The target is a bacterial D-isomer specific 2-hydroxyacid dehydrogenase catalytic domain-containing protein.

Target sequence: MAQIVLSLVPLSGEIVKLLIRQTPDVPDFEVIAGYEMSVDEIKINLSRADIVLGDYTFKHKITADIVAEAKSLKFIQQPSVGYQHIDVEACTARRIKVANTAGANAVSVAEHAIAWGLCLIKNMFYVHTSTRSGADLQRRSRCSAGNP

Starting minibinder: SPEIIIFEAAKRAYQKFKEDGMTPEELEKEAIEYVRENGILDDDGDDDEEERIAFLLFAIFIFLFFMKDSMNENFKYFLNS

Predicted structure:
């Protein structure tokens, strides 16, 4: 039977699968996309999961009562440095391994990429409302604070 | 699908980061160029939210590509156990 990855990131199961498959020779698996699930739905699906991909937005907490629903869960991958939303002691008590991401330089670069993406999103609204003549987005490459 | 197109663009940008040591400013330029070259905004200009989502997805995918090597080795290990 294919193992089950319960994904708590705000991405489609298709994308999560593509990301994991960037590494060669990964065994077959299924992804359950859980970002939109209620706490109760997460508990139900946690009982089926072999692996959890944790939530880098920190919306979905993995508390002791959620961990208690685990039956086959062996590993939680948190795709961030911080994991304060995960009750690691509860996981340890049930022999569930938890990992964050290593590589401080890579994490720092990734965090800068996220910050720039957010800045671009904030500035895109300004470009659309003021330059609808098809002006290029180069005016929005200046990510500055306080842009309405 | 637009999501997959954005995923592939982020993959290419990540490869440039890996090879060339791209700065955050250079990443910003790549994101803007991607939006223009793929015609995501080729309409009457009423797609501000769609463009915003596309840039957010691009940034998230870049983040995940930087994280993926260690994460995916863990997935491979635990999926085999």
């Amino acid at each position: 039977m294919a193992q089950i990855v319960l994904s708590l990131v705000p991405l489609s199961g298709e994308i999560v699968k593509l990301l994991i498959r960037q590494t060669p020779d990964v065994p077959d698996f299924e992804v359950i996309a859980g970002y939109e699930m209620s706490v109760d739905e997460i508990k139900i699906n946690l009982s089926r999961a072999d692996i959890v991909l944790g939530d880098y937005t920190f919306k979905h907490k993995i508390t002791a009562d959620i961990v208690a629903e685990a039956k086959s869960l062996k590993f939680i991958q948190q795709p961030s440095v911080g994991y304060q939303h995960i009750d690691v002691e509860a996981c340890t008590a049930r022999r569930i391994k938890v990992a964050n991401t290593a590589g401080a330089n890579a994490v720092s670069v990734a965090e800068h990429a996220i910050a720039w993406g957010l800045c671009l999103i904030k500035n895109m609204f300004y470009v659309h409302t003021s330059t609808r003549s098809g002006a290029d987005l180069q005016r929005r490459s200046r990510c500055s604070a306080g842009n309405p | 699908s637009p999501e997959i197109i954005i995923f592939e663009a982020a993959k290419r940008a990540y490869q440039k980061f890996k090879e060339d040591g791209m700065t955050p400013e250079e990443l910003e330029k790549e994101a803007i160029e991607y939006v223009r070259e793929n015609g995501i905004l080729d309409d009457d200009g009423d797609d501000d939210e769609e463009e915003r989502i596309a840039f957010l997805l691009f940034a998230i995918f870049i983040f995940l590509f930087f994280m993926k090597d260690s994460m995916n080795e863990n997935f491979k290990y635990f999926l085999n156990s």

All structures and binding effects described here are computed predictions, not measurements.

## Mutant 1: positions 48, 59 and 67

The binder swaps are D to E at position 48, A to Q at 59 and M to A at 67. D48 grazes target M124, A59 rests on target I114, and M67 on target T101 and V107. If the binder takes on all three, its engagement will likely be enhanced, so this becomes the parent.

The binder repositions, and Q59 lies against target L11 and Y56, hydrogen-bonding to the tyrosine. E48 and A67 touch little. The new bond plausibly helps, but the swaps cannot be separated.

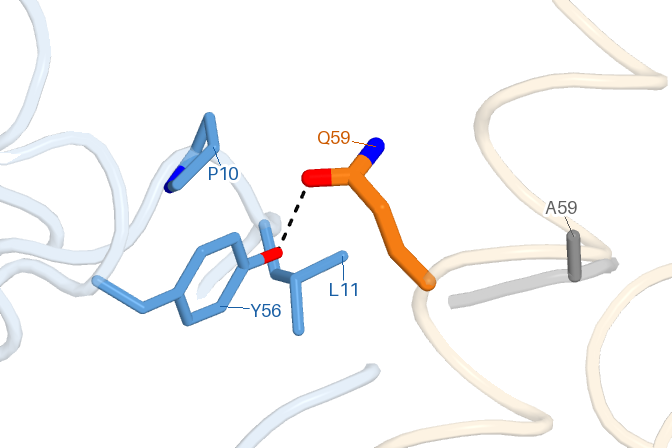
A to Q at 59 near target P10, L11 and Y56, with the old binder overlaid on the new pose (old side chain gray, new orange, target blue). These views use one predicted model apiece and draw its polar contacts as dashes; the description keeps to bonds found in a majority of the models.

## Mutant 2: position 3

Next is E to D at position 3. The glutamate hydrogen-bonds to target S12, touches target I15 and sits near the like-charged target E14. Basically, the swap pushes predicted binding upward, and it is kept.

D3 retains all of that and also packs against target E14. Since the charge is unchanged, the shorter side chain probably just fits better.

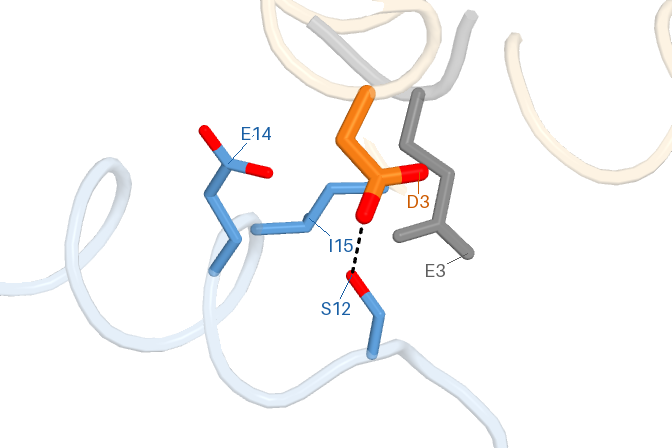
E to D at 3, with target S12, E14 and I15.

## Mutant 3: positions 4, 24 and 72

This combines I to V at position 4, P to D at 24 and N to K at 72. I4 brushes target E14 and L18, P24 touches target A115, and N72 hydrogen-bonds to target T23 and the backbone of target L19 and I20. Introduced together, they give a badly compromised predicted affinity.

D24 gains a bond to target H112, but K72 merely leans on target T23. Lysine probably cannot replace a compact amide that fits the target's backbone.

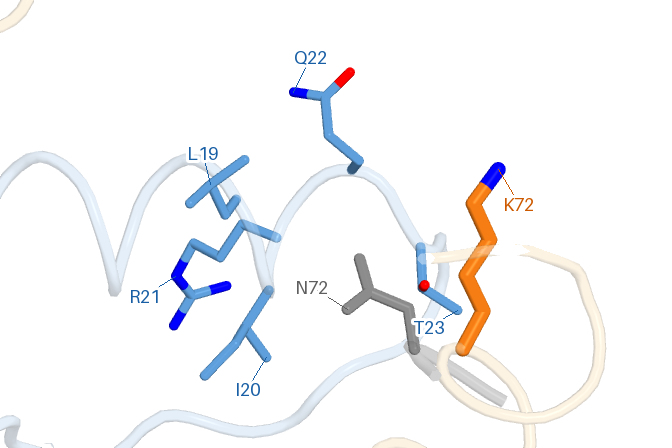
N to K at 72, with target L19 through T23.

## Mutant 4: positions 17, 59 and 63

The swaps are F to I at position 17, Q to N at 59 and F to Y at 63. F17 touches target H112, Q59 bonds to target Y56, and F63 fills a hydrophobic patch including target L11, L19, L53, Y56 and P79. The prediction is a large regression from the parent.

N59 keeps the bond and I17 meets target W116, but the binder moves and Y63 retains only target L19. A hydroxyl may be costly to bury in that patch.

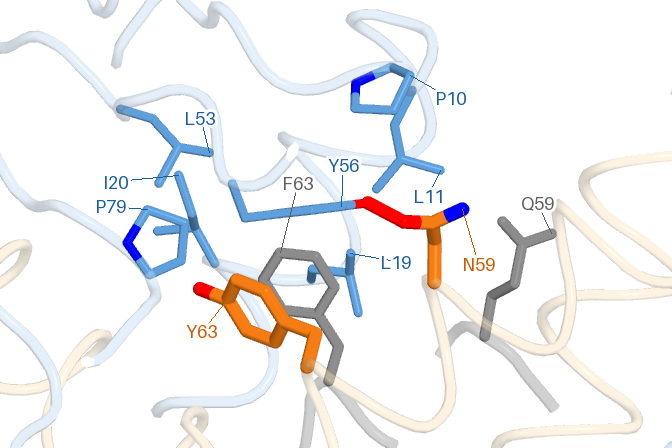
F to Y at 63 and Q to N at 59, with target L11, L19, L53, Y56 and P79.

## Mutant 5: positions 66, 69 and 73

Here we have F to Y at position 66, D to P at 69 and E to K at 73. F66 covers target P79, T101 and V109, D69 bonds to target N105, and E73 skims target T23. If the binder takes these on, engagement will likely be severely impaired.

The complex cannot be modelled reliably, so there are no contacts to interpret. Proline could distort the end of the binder's third helix, though that is a guess.

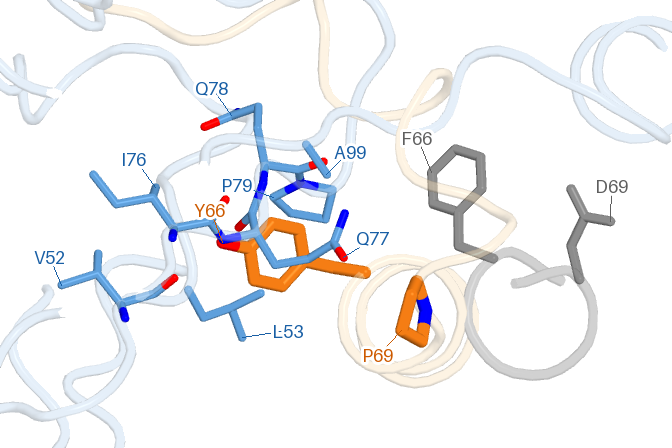
F to Y at 66 and D to P at 69, overlaid on the parent's pose near target L53, Q77 and P79.

## Mutant 6: positions 59, 60 and 61

Three neighbors change: Q to M at position 59, I to E at 60 and F to L at 61. Q59 bonds to target Y56, I60 touches target I15, and F61 touches target W116. Basically, the set pushes modelled binding downward.

M59 moves to target A113 and I114, E60 takes over the bond to target Y56, and L61 meets target L11. The rearrangement costs binder D3 its bond to target S12, which may outweigh the gains.

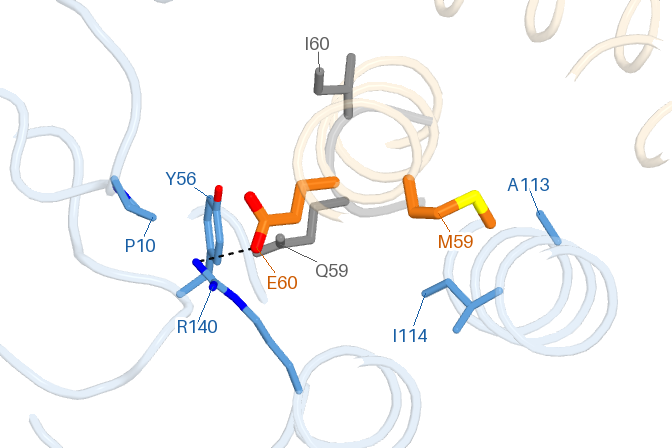
I to E at 60 and Q to M at 59 near target Y56, A113 and I114, with the old binder overlaid on the new pose.

## Mutant 7: positions 4, 47 and 59

This one carries I to M at position 4, D to E at 47 and Q to K at 59. Of the old residues only Q59 is well engaged, on target L11 and Y56. Introduced into the binder, the swaps give a much weaker expected affinity.

M4 settles on target E14 and L18 and E47 on target T129, but K59 has no lasting partner, and the displaced binder loses the D3 bond. Losing the attachment to target Y56 probably contributes.

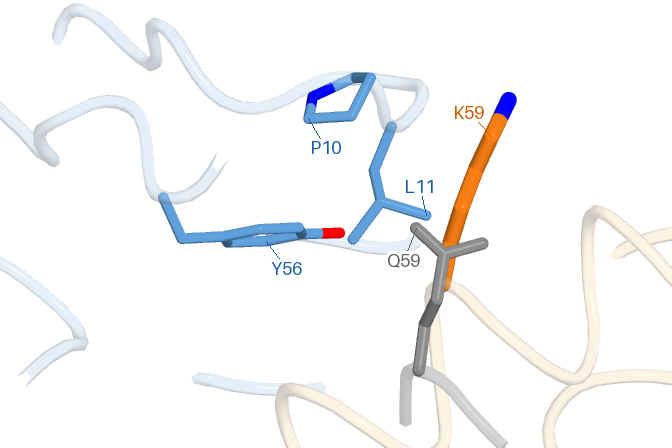
Q to K at 59, with target P10, L11 and Y56.

## Mutant 8: positions 13, 55 and 66

The swaps are A to Q at position 13, F to Y at 55 and F to D at 66. A13 has no stable contact, F55 touches target L120, and F66 covers target P79, T101 and V109. Against the target, this is a predicted step back from the parent.

The binder shifts, neither Q13 nor Y55 engages, and D66 bonds to target H112. One polar contact seems a poor exchange for the aromatic packing.

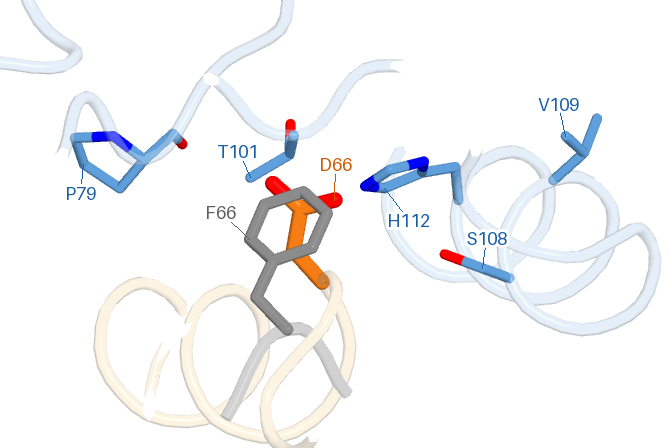
F to D at 66, with target P79, T101, V109 and H112.

## Mutant 9: positions 63, 66 and 81

Now come F to L at position 63, F to Y at 66 and S to N at 81. The two rings occupy patches sharing target P79, and the S81 backbone bonds to target K74. If the binder takes on these swaps, engagement will likely be enhanced, making this the new parent.

L63 holds target L19, Y56 and P79, Y66 keeps target P79 and T101, and N81 only grazes target K74. Elsewhere, binder F58 moves onto target I121 and binder A67 onto target L19. The swapped residues themselves lose contacts, so the gain is not obviously explained; leucine may let the helix seat better. Tyrosine's acceptance here points to the other swaps in mutant 5.

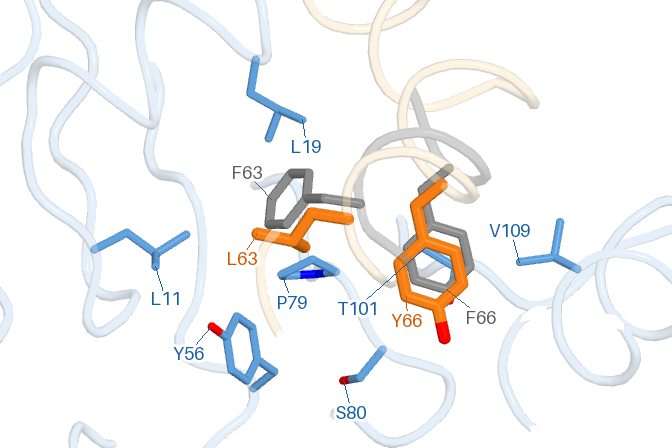
F to L at 63 and F to Y at 66, with target L19, Y56, P79 and T101.

## Mutant 10: positions 62, 73 and 75

This combines I to A at position 62, E to Q at 73 and F to Y at 75. I62 and E73 hardly engage, whereas binder F75 nestles among target I20, I51, L53 and Q77. Basically, these push predicted binding sharply downward.

No dependable binding mode emerges. I suspect the hydroxyl in a mostly nonpolar pocket, although trimming I62 could also loosen the binder's fold.

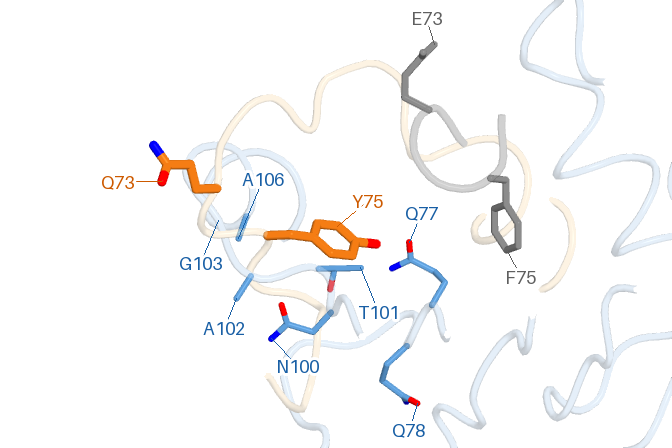
F to Y at 75 and E to Q at 73, overlaid on the parent's pose near target Q77, Q78 and T101.

## Mutant 11: position 17

The only swap is F to Y at position 17, which has no persistent target contact in the current parent. Introduced into the binder, it leaves predicted affinity about the same, and it is not kept.

Y17 packs against target H112 and hydrogen-bonds to it. That bond may do little more than replace bonds to water.

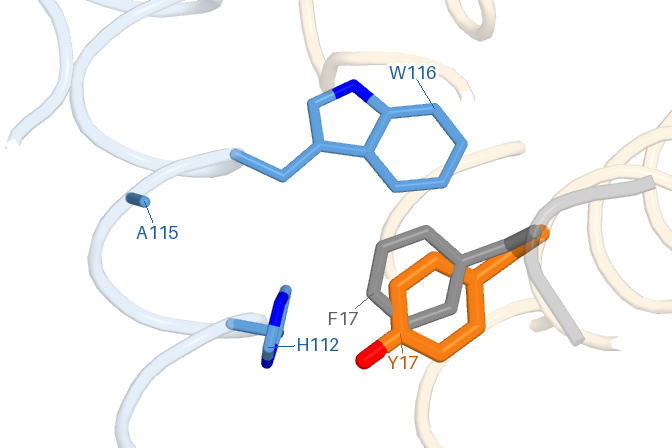
F to Y at 17, with target H112, A115 and W116.

## Mutant 12: positions 13, 58 and 66

The swaps are A to P at position 13, F to Y at 58 and Y to W at 66. A13 is unengaged, F58 lies on target G117 and I121, and Y66 on target P79 and T101. The computed result is a steep regression from the parent.

The contacts do not explain it: Y58 bonds to the backbone of target A113, and W66 adds target S80 and V109. Proline within the binder's first helix is a plausible culprit.

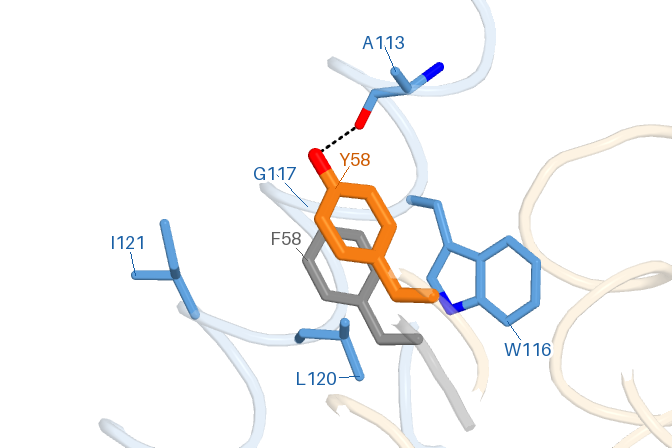
F to Y at 58, with target A113, W116, G117, L120 and I121.

## Mutant 13: position 78

Here it is F to N at position 78 alone. The ring sits against target I51, F75 and K97, while its backbone bonds to target K74. If the binder takes on asparagine, engagement will likely be greatly impaired.

The binder can no longer be placed with confidence. This single swap implicates F78 directly, presumably because a small polar amide cannot cover that hydrophobic surface.

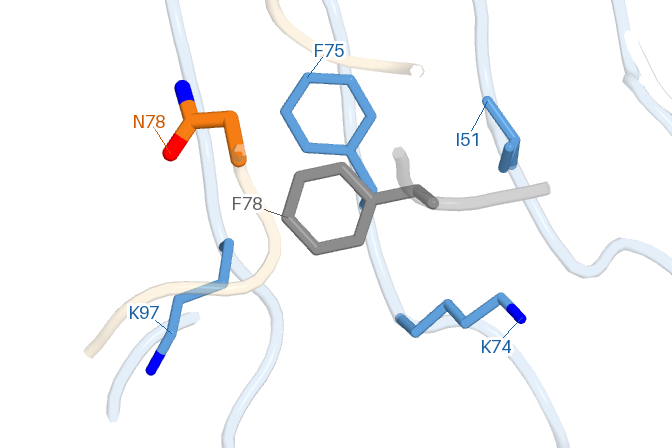
F to N at 78, overlaid on the parent's pose near target I51, K74, F75 and K97.

## Mutant 14: positions 7, 17 and 79

This carries F to I at position 7, F to T at 17 and L to M at 79. F7 touches target L18, L19 and Q22, and F17 is free. L79 contacts target Q3, P27, F29 and I51, with a backbone bond to that glutamine. Basically, the trio drives expected binding far down.

M79 keeps the packing but loses the bond, I7 slides toward target I15, and T17 meets target H112. The binder's movement also breaks its D3 bond, so several losses may add up.

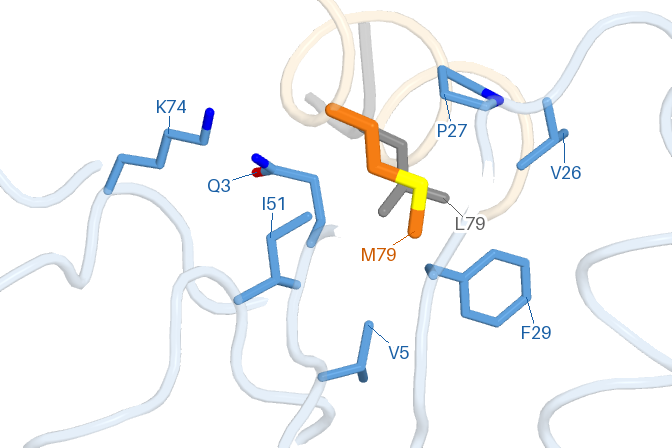
L to M at 79, with target Q3, P27, F29 and I51.

## Mutant 15: position 3

The swap is D to Q at position 3, where aspartate bonds to target S12 and touches target E14 and I15. Introduced into the binder, glutamine gives a compromised predicted affinity.

It keeps those contacts and removes the like-charge pairing, while binder F58 loses target I121. As glutamate also trails aspartate, length seems to matter more here than charge.

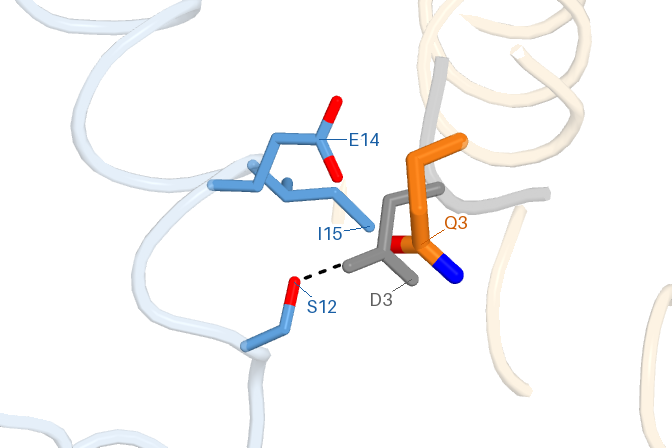
D to Q at 3, with target S12, E14 and I15.

## Mutant 16: positions 17, 72 and 76

The swaps are F to A at position 17, N to K at 72 and K to S at 76. F17 is unengaged, N72 bonds to target L19, I20 and T23, and K76 bonds to the backbone of target P24 and touches target D25. In the prediction, this falls far behind the parent.

K72 only brushes target Q22 and T23, and neither S76 nor A17 holds a contact. Losing the fourth helix's bonds to this stretch of backbone is the likeliest cause.

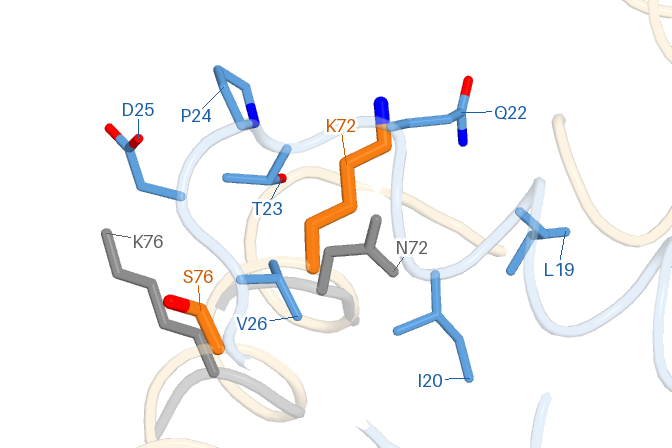
N to K at 72 and K to S at 76, with target L19, I20, T23, P24 and D25.

## Mutant 17: positions 69, 72 and 76

D to P at position 69 now accompanies N to K at 72 and K to S at 76. D69 skims target N105, while N72 and K76 make the bonds just described. If the binder takes these on, engagement will likely be strongly impaired.

The binder shifts, P69 is unengaged, and K72 and S76 only graze target T23. The missing bonds again offer a reason, perhaps compounded by proline.

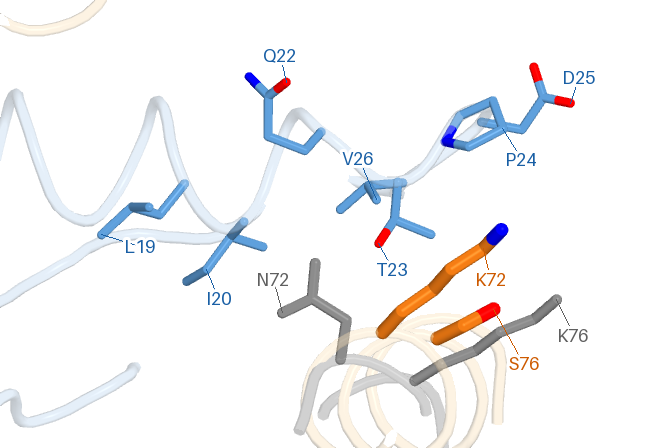
N to K at 72 and K to S at 76, beside target L19, I20 and Q22 through V26.

## What the target wants

The best design is mutant 9, predicted to bind far better than the start. It carries E to D at 3, D to E at 48, A to Q at 59, F to L at 63, F to Y at 66, M to A at 67 and S to N at 81.

Final sequence: SPDIIIFEAAKRAYQKFKEDGMTPEELEKEAIEYVRENGILDDDGDDEEEERIAFLLFQIFILLFYAKDSMNENFKYFLNN

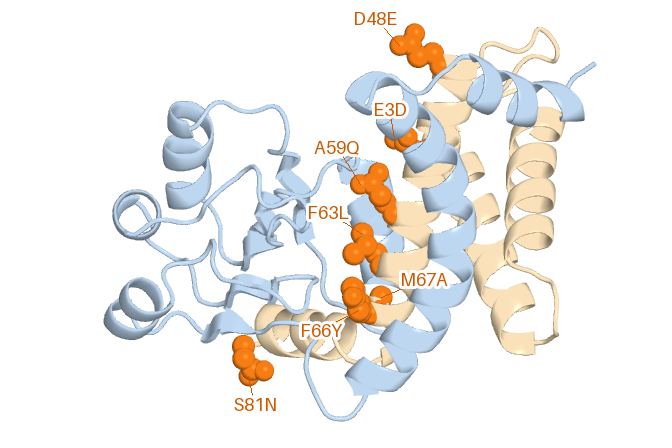
The final complex, with the target pale blue, the binder pale orange and side chains that differ from the start as orange spheres.

The predictions favor preserving the binder's fourth helix. Its hydrophobic F75, F78 and L79 cover the strands around target I51, while its N72 and K76 hydrogen-bond to the target's backbone. Only F78 is tested alone.

On the binder's third helix, they favor glutamine at 59 bonding to target Y56, leucine at 63 against target L19, Y56 and P79, and an aromatic ring at 66 over target P79 and T101, all inferred from combined swaps. On the first helix, they favor a short aspartate at 3 beside target S12, with F7 retained against target L18 and L19.

They disfavor longer side chains at binder position 3 and a small polar one at 78. Less certainly, they argue against lysine at 59 or 72, tyrosine at 63 or 75, aspartate at 66 and proline introduced into helices.